# A nanobody along a strand of a DUF1971 protein

A tyrosine stood out on the target, a DUF1971 domain-containing protein from Alcaligenaceae. It lay in a beta strand, where the starting nanobody both rested against it and hydrogen-bonded to its backbone. All structures and binding outcomes described here were computed, not measured.

Target sequence: MSEKMRDEPSPPSGQSLPNLTDTLPAGIKPYSVSPVFTPDNLPEALKTAHTVKAGTWGLLKVQSGALRYVRDSVPHAEVVLTAGQQVVIEPQVQHHVAFESPGSFQITFCRADA

Starting nanobody: AVQLQASGGGFVQPGGSLRLSCAASGFTFSRYVMGWFRQAPGKEREFVSAISPDGGITYYADSVKGRFTISRDNSKNTVYLQMNSLRAEDTATYYCARGRRPTDFIKIQSEPYGVWGQGTQVTVSS

Structure prediction before any mutation:
């Protein structure tokens, strides 16, 4: 999870989460899907502030339980996600996660087709 | 030698079904993500589906979701693609591929796949 990506999101109006979005920009295509993460296999790197690289986006979707997603960069934001809810991980924006209750989530990594 | 042999292609009418198989040899099959790609004449090779090493995670291109099912049998070193409700736009050569290295991450683009089969032709026409 140490990769970074370009940070050009343009969410439409109607988002209810301040400074967080749940929809990827147009033209961003998936290229990799993570394993399902649970409290038992969650990498330590995801539990502390880290970034994905320039050009890389993530779509984090919670399957069960409750997961706190924290945007550590300014402007700071956070949300608790439950089953079926998702959040966009923006390129080069510091973030981390913590389980509020046991469960699972998965990340689809995406990028612009160069 | 590492080898992938795809089979099961053929001619079928729209709405029909085919089951593709890909027999693997020369490596520890159960450690690798396996994928199916396809290439129609005049088009670039495109992702169809992939399956994690233990079979617990599958992923599908939007164009085939609900119609195609990927599966694997690690005891037979074989990955399968069940194709239902076939359409003319599914006409292509279908390739099986192995991930370049062992990983639990599904790879959706072709570059991370390091071993490719010869392909099997699927033709959907009336």
């Amino acid at each position: 999870m140490s990769e970074k990506m370009r940070d050009e999101p343009s969410p439409p109006s109607g988002q209810s989460l301040p400074n967080l979005t749940d929809t990827l920009p147009a033209g961003i295509k998936p290229y990799s899907v993570s394993p399902v993460f649970t409290p038992d296999n969650l990498p330590e790197a995801l539990k502390t502030a880290h970034t994905v690289k320039a050009g890389t986006w993530g779509l984090l979707k919670v399957q069960s339980g409750a997961l706190r997603y924290v945007r550590d960069s300014v402007p700071h934001a956070e949300v608790v996600l439950t089953a079926g809810q998702q959040v966009v991980i923006e390129p080069q924006v510091q973030h981390h996660v913590a389980f509020e209750s046991p469960g699972s989530f998965q990340i689809t990594f995406c990028r612009a087709d160069a | 030698a590492v080898q992938l042999q795809a089979s099961g292609g053929g001619f079928v009418q729209p709405g029909g079904s085919l089951r593709l198989s890909c027999a693997a040899s020369g490596f520890t099959f159960s450690r690798y993500v396996m994928g199916w790609f396809r290439q129609a004449p005049g088009k670039e090779r495109e992702f169809v589906s992939a399956i994690s090493p233990d079979g617990g995670i599958t992923y599908y291109a939007d164009s085939v979701k609900g119609r195609f099912t990927i599966s694997r049998d690690n005891s037979k070193n074989t990955v399968y693609l069940q194709m239902n409700s076939l359409r003319a736009e599914d006409t292509a050569t279908y390739y099986c591929a192995r991930g370049r290295r062992p990983t639990d991450f599904i790879k959706i683009q072709s570059e991370p796949y390091g071993v490719w089969g010869q392909g099997t032709q699927v033709t959907v026409s009336s």

Residues are numbered sequentially along each chain, without an antibody numbering scheme. The binder's CDR3 loop supplied most of the starting interface. Its I106 and I108 formed backbone-to-backbone hydrogen bonds with target V33 and Y31, much as neighboring strands do in a sheet. At one end of this stretch, binder D104 and F105 met the target loop around P35, and at the other, binder Q109 reached target R111. Each mutant was compared with the reference, meaning the best design up to that point.

## The strand pairing and the adjoining loop

I108M, in CDR3, left predicted binding about the same. Isoleucine had rested against target P30 and Y31. The longer methionine kept those contacts and the backbone bond to Y31 while also reaching S32 and V33. The extra reach brought no clear benefit, and the starting design remained the reference.

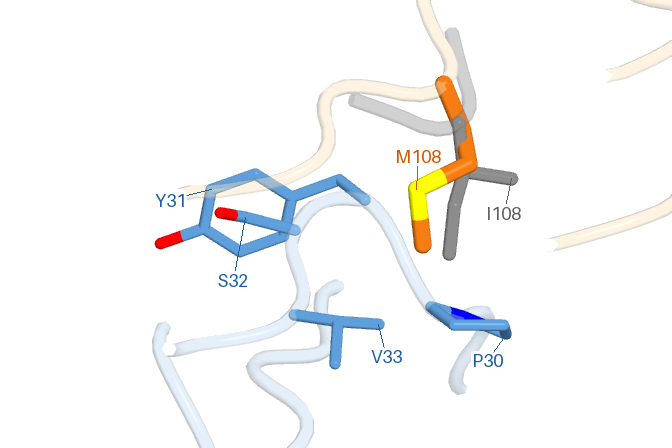
Binder I108M is shown with the old side chain in gray, the new one in orange, and target P30, Y31, S32 and V33 in blue. Dashes in these pictures mark polar contacts in a single prediction; the text counts only contacts that most of the models share.

I108L gave a predicted gain and was carried forward. Leucine touched target P30 and Y31 and bonded to the Y31 backbone just as isoleucine had, while binder I106 lost its packing against target V33. These contacts did not explain the gain, although moving the side-chain branch one carbon away from the backbone may have eased the fit.

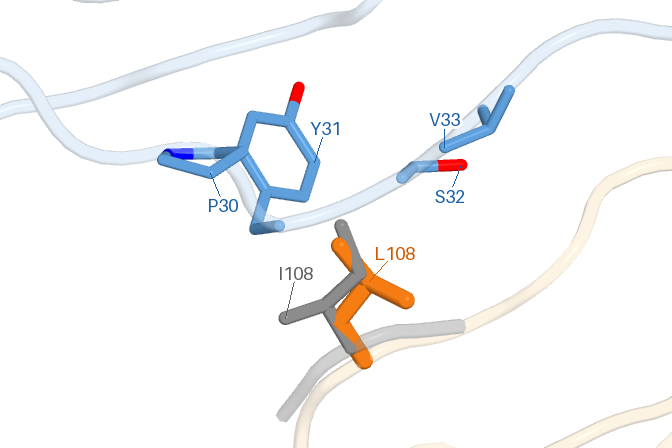
Binder I108L is shown beside target P30, Y31, S32 and V33.

F105R, earlier in CDR3, caused a large predicted loss. The phenylalanine had lain against target S34 and P35, and with arginine the binder could not be placed reliably. Aromatic rings often stack well on proline, a fit that a flexible, charged side chain probably could not reproduce.

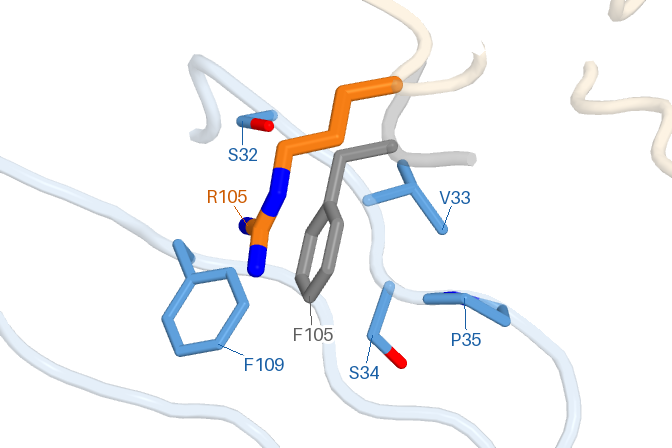
Binder F105R appears with target S32 through P35 and F109.

I106R+L108W was strongly disfavored by the calculation. In the reference, binder I106 hydrogen-bonded to target S32 and V33, and L108 paired with Y31. The mutant had no dependable binding geometry. Larger side chains may have disrupted the strand pairing, but the loss could not be assigned to either mutation.

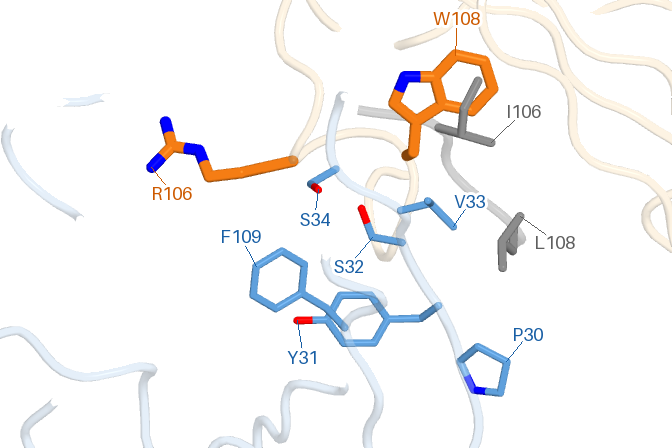
Binder I106R+L108W is laid onto the reference pose, beside target P30 through S34 and F109.

With K107V+L108W, predicted binding was much weaker. Binder K107 had hydrogen-bonded to target S32, and L108 had sat against P30 and Y31, but no trustworthy arrangement emerged for the mutant. Tryptophan was common to this pair and the preceding one, which cast suspicion on its bulk without isolating it.

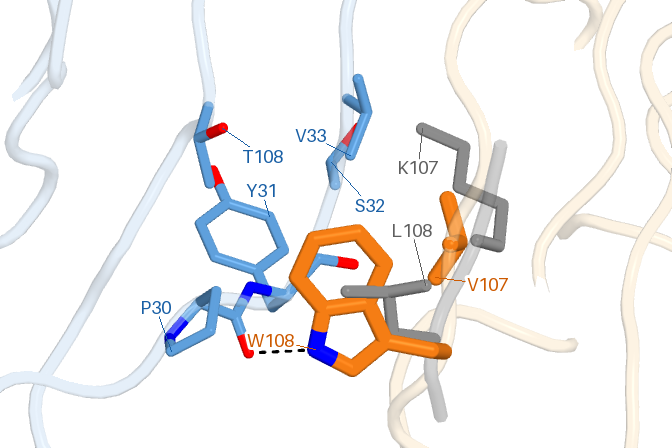
Binder K107V+L108W is shown near target P30 through V33 and T108.

The predicted effect of F105T was strongly negative. Where phenylalanine had covered target S34 and P35, threonine left the binder without a well-defined position. This short, polar side chain presumably offered too little surface to replace the ring.

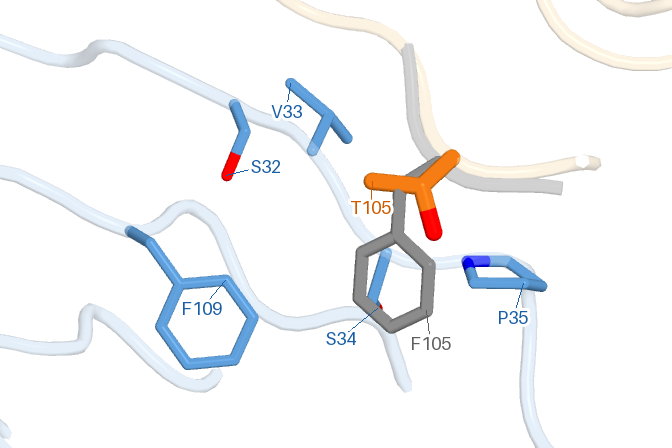
Binder F105T is drawn with target S32 through P35 and F109.

F105L+I106N was expected to reduce affinity greatly. It altered both the residue lying on target S34 and P35 and its neighbor bonded to S32 and V33, and the modelled complex became uncertain. Leucine kept hydrophobic character but lacked a flat ring, while asparagine generally suits strands less well than isoleucine. Either could have mattered.

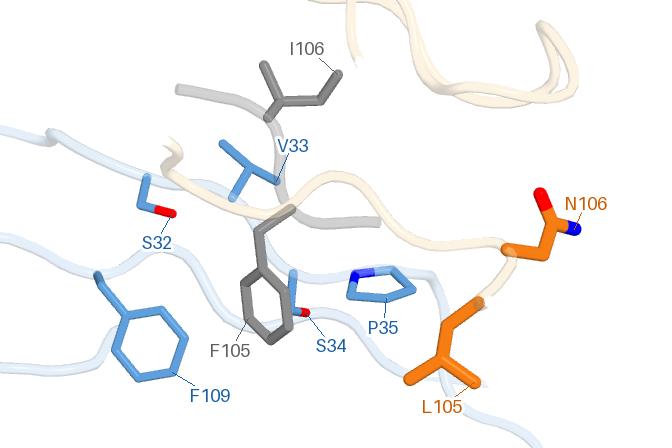
Binder F105L+I106N is laid onto the reference pose, with target S32 through P35 and F109.

## The flanking contacts of CDR3 and CDR2

K107S made no appreciable difference to predicted binding and was not kept. The binder's lysine had hydrogen-bonded to target S32, whereas serine only grazed Y31 and S32. That bond therefore seemed dispensable in this reference, perhaps because water could satisfy the same polar groups.

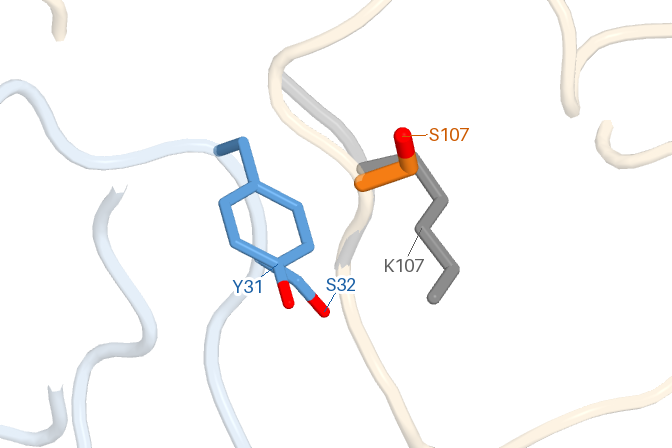
Binder K107S is shown next to target Y31 and S32.

Y59G+D104E was roughly neutral in the calculation, so the reference stood. Binder Y59, in CDR2, had leaned on target V33, and glycine made no lasting contact. In CDR3, glutamate touched target P35 as aspartate had, and I106 regained its packing against V33. The tyrosine appeared replaceable in this combination, although opposing effects of the two mutations could have cancelled.

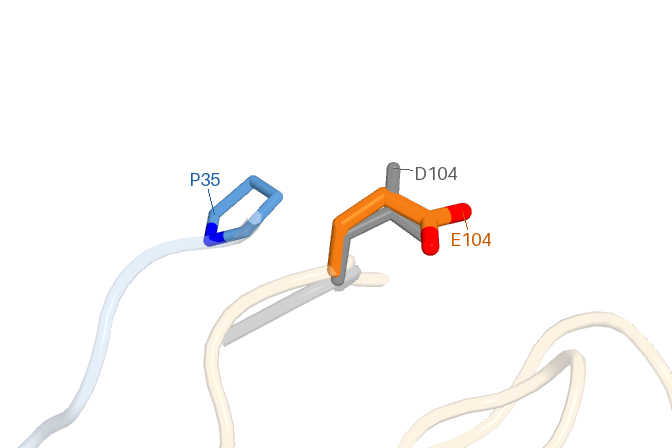
Binder D104E is shown with target P35.

Y59R produced a large predicted loss. The tyrosine's contact with target V33 gave way to a complex too uncertain to interpret. Because glycine had been tolerated here, at least alongside D104E, losing the ring was unlikely to be the whole cause. Placing a long, charged side chain near the target's nonpolar valine may have been more costly.

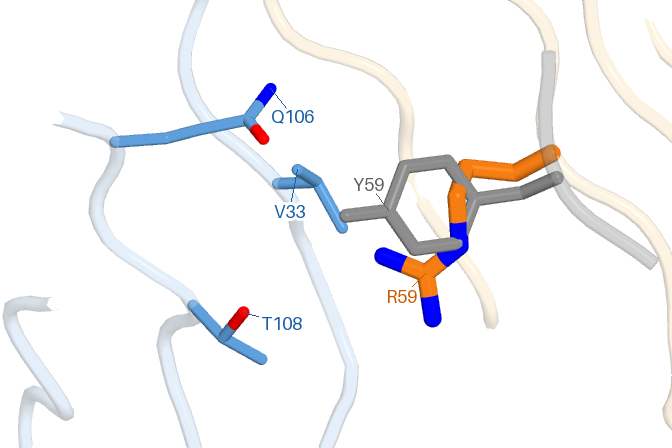
Binder Y59R appears beside target V33, Q106 and T108.

Q109E, in CDR3, was expected to enhance affinity, and it joined I108L in the reference. Glutamine had rested on target Y31 and hydrogen-bonded to target R111. Glutamate preserved the Y31 contact and formed a salt bridge with the arginine. Since the two side chains are nearly identical in shape, the complementary negative charge was the likely source of the gain.

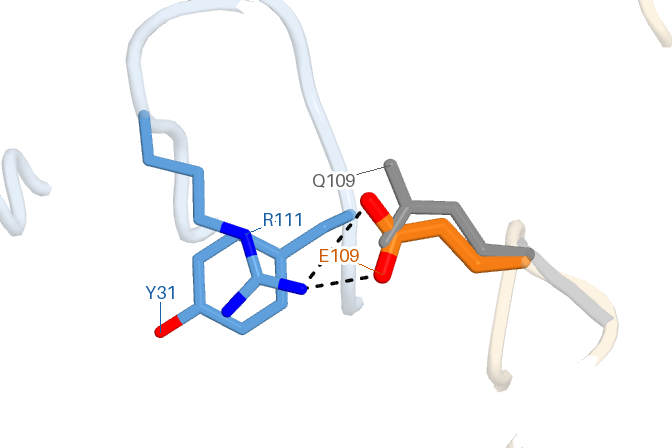
Binder Q109E is drawn with target Y31 and R111.

I57Y, in CDR2, left predicted affinity essentially unchanged and was set aside. Isoleucine had touched target V36, while tyrosine spread across S34, P35 and V36. As with I108M, covering more of the target did not in itself improve the prediction.

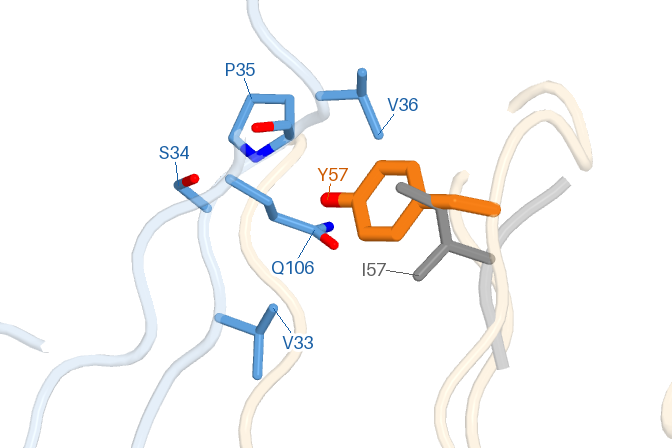
Binder I57Y is shown near target V33 through V36 and Q106.

## The surfaces around target P35 and P30

For F105K, predicted binding was far weaker. In the current reference, the binder's phenylalanine contacted target F109 as well as S34 and P35, whereas the lysine mutant could not be positioned with any certainty. The result echoed F105R and suggested that a flexible, charged chain was a poor match for this largely nonpolar patch.

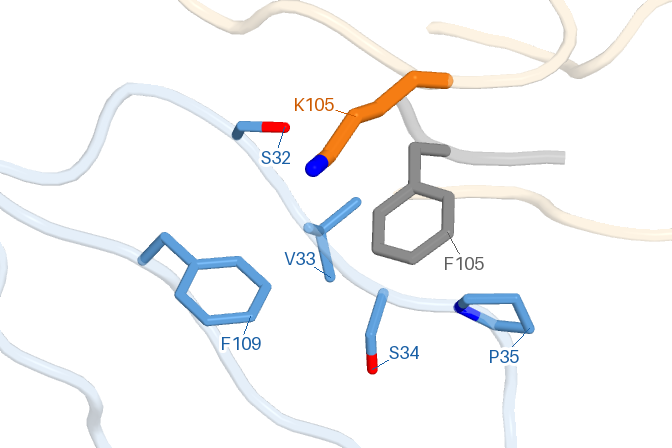
Binder F105K is shown with target S32 through P35 and F109.

L108F had a strongly negative predicted effect. Phenylalanine retained leucine's contacts with target P30 and Y31, including the backbone bond, and added V33. Binder I106 also regained its packing against V33. Nothing in these contacts accounted for the loss. One possibility was that a rigid aromatic ring fitted only with strain, which would agree with the tryptophan-containing mutants.

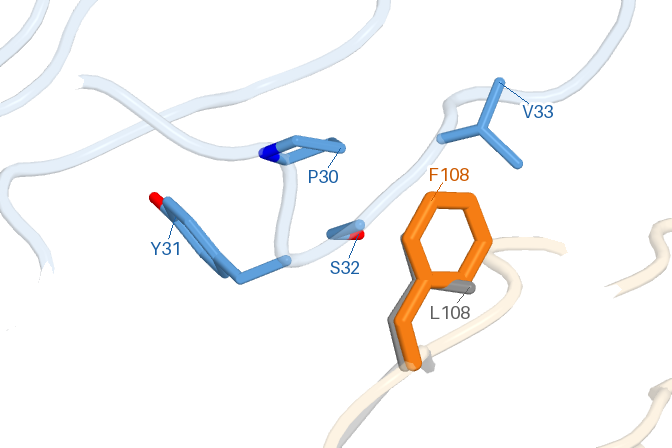
Binder L108F appears alongside target P30, Y31, S32 and V33.

F105N was heavily disfavored by the calculation. Asparagine lay against target V33 and gave up the ring's contacts with target S34, P35 and F109. The small amide apparently could not span the patch that phenylalanine had covered.

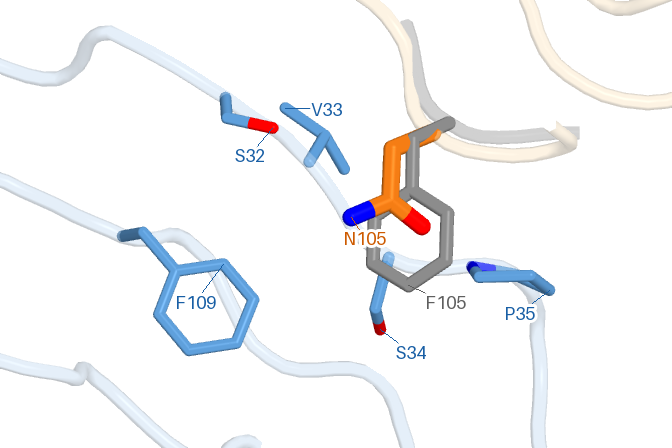
Binder F105N is drawn beside target S32 through P35 and F109.

F105I led to a large predicted loss. In place of phenylalanine's packing against target S34, P35 and F109, isoleucine only brushed S32, V33 and P35, and binder K107 lost its hydrogen bond to S32. Hydrophobicity alone therefore seemed insufficient. Taken together, the substitutions at binder position 105 pointed to a need for the ring's size and flat shape.

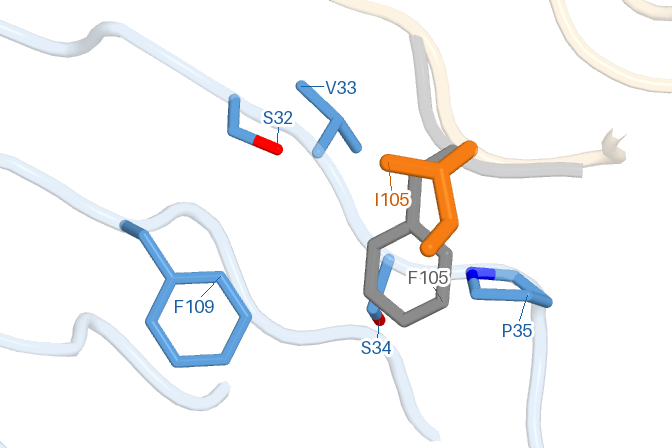
Binder F105I is shown near target S32 through P35 and F109.

## The stretch from target S32 to V36

With I57V+I106V, predicted binding was stronger, and both mutations entered the reference. Each shortened a binder side chain by one carbon. V57 traded isoleucine's packing against target V36 for glancing contacts with target V33 through V36 and Q106. V106 kept the backbone pairing with target V33 but lost the hydrogen bond to S32. The contacts offered no clear reason for the gain. Smaller side chains may have let the loops settle more comfortably, but neither mutation was tested alone.

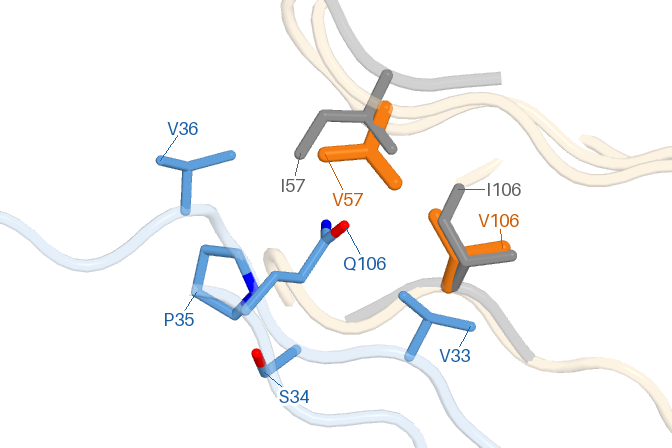
Binder I57V+I106V is shown with target V33 through V36 and Q106.

K107Y was expected to reduce affinity. Tyrosine rested against target S32 without making the hydrogen bond that lysine had provided. Since serine had earlier given up that bond at no evident cost, the bulk of the ring may have been the greater problem.

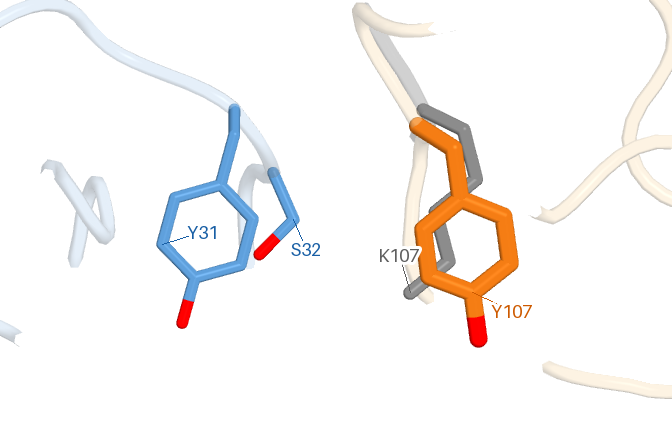
Binder K107Y is drawn next to target Y31 and S32.

K107V resulted in a predicted loss. Valine replaced lysine's hydrogen bond to target S32 with faint contacts to Y31 and S32, although binder V106 gained a backbone hydrogen bond to S32. The position may have preferred an unbranched, polar side chain, with the caveat that serine was tested in an earlier reference. The loss was also milder than that of K107V+L108W, which suggested, across different references, that tryptophan had added harm of its own.

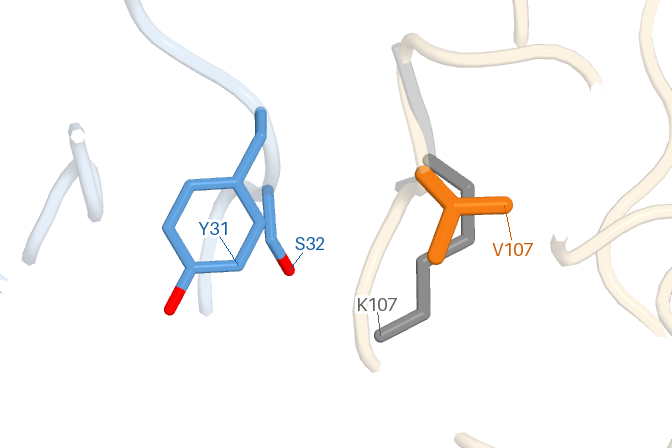
Binder K107V appears with target Y31 and S32.

## The interface as a whole

The best design overall was I57V+I106V+I108L+Q109E. Its predicted binding was much stronger than that of the starting nanobody, and its interface was modelled with confidence.

Final nanobody: AVQLQASGGGFVQPGGSLRLSCAASGFTFSRYVMGWFRQAPGKEREFVSAISPDGGVTYYADSVKGRFTISRDNSKNTVYLQMNSLRAEDTATYYCARGRRPTDFVKLESEPYGVWGQGTQVTVSS

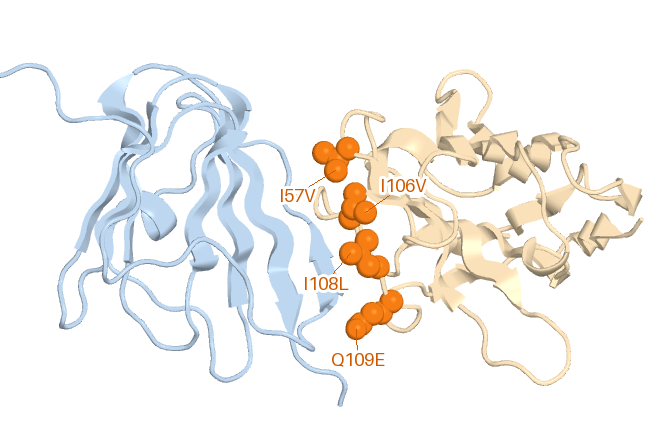
The whole final complex is shown with the target in pale blue, the binder in pale orange, and the side chains that differ from the start as orange spheres.

The predictions favored a CDR3 that paired with the target strand, with the backbones of binder V106 and L108 bonded to target V33 and Y31. At one end, they favored phenylalanine at binder position 105, lying against target S34, P35 and F109. At the other, they favored glutamate at binder position 109, resting on target Y31 and forming a salt bridge with R111. Between these, leucine at 108 suited the surface around target P30 and Y31 better than isoleucine or methionine did.

Elsewhere on the binder, valines at 57 and 106 were favored as a pair, and position 107 accepted lysine or serine. Binder Y59 lay against target P30 and V33, and D104 against P35, although changing them together to glycine and glutamate made little predicted difference.

The calculations argued against replacing binder F105, whether with a charged, polar or aliphatic residue. They also disfavored an aromatic ring at 108, arginine at 59, and tyrosine or valine at 107. Touching more of the target was no guide to predicted affinity, which appeared to depend on side chains of suitable shape along the paired strand and a negative charge facing target R111.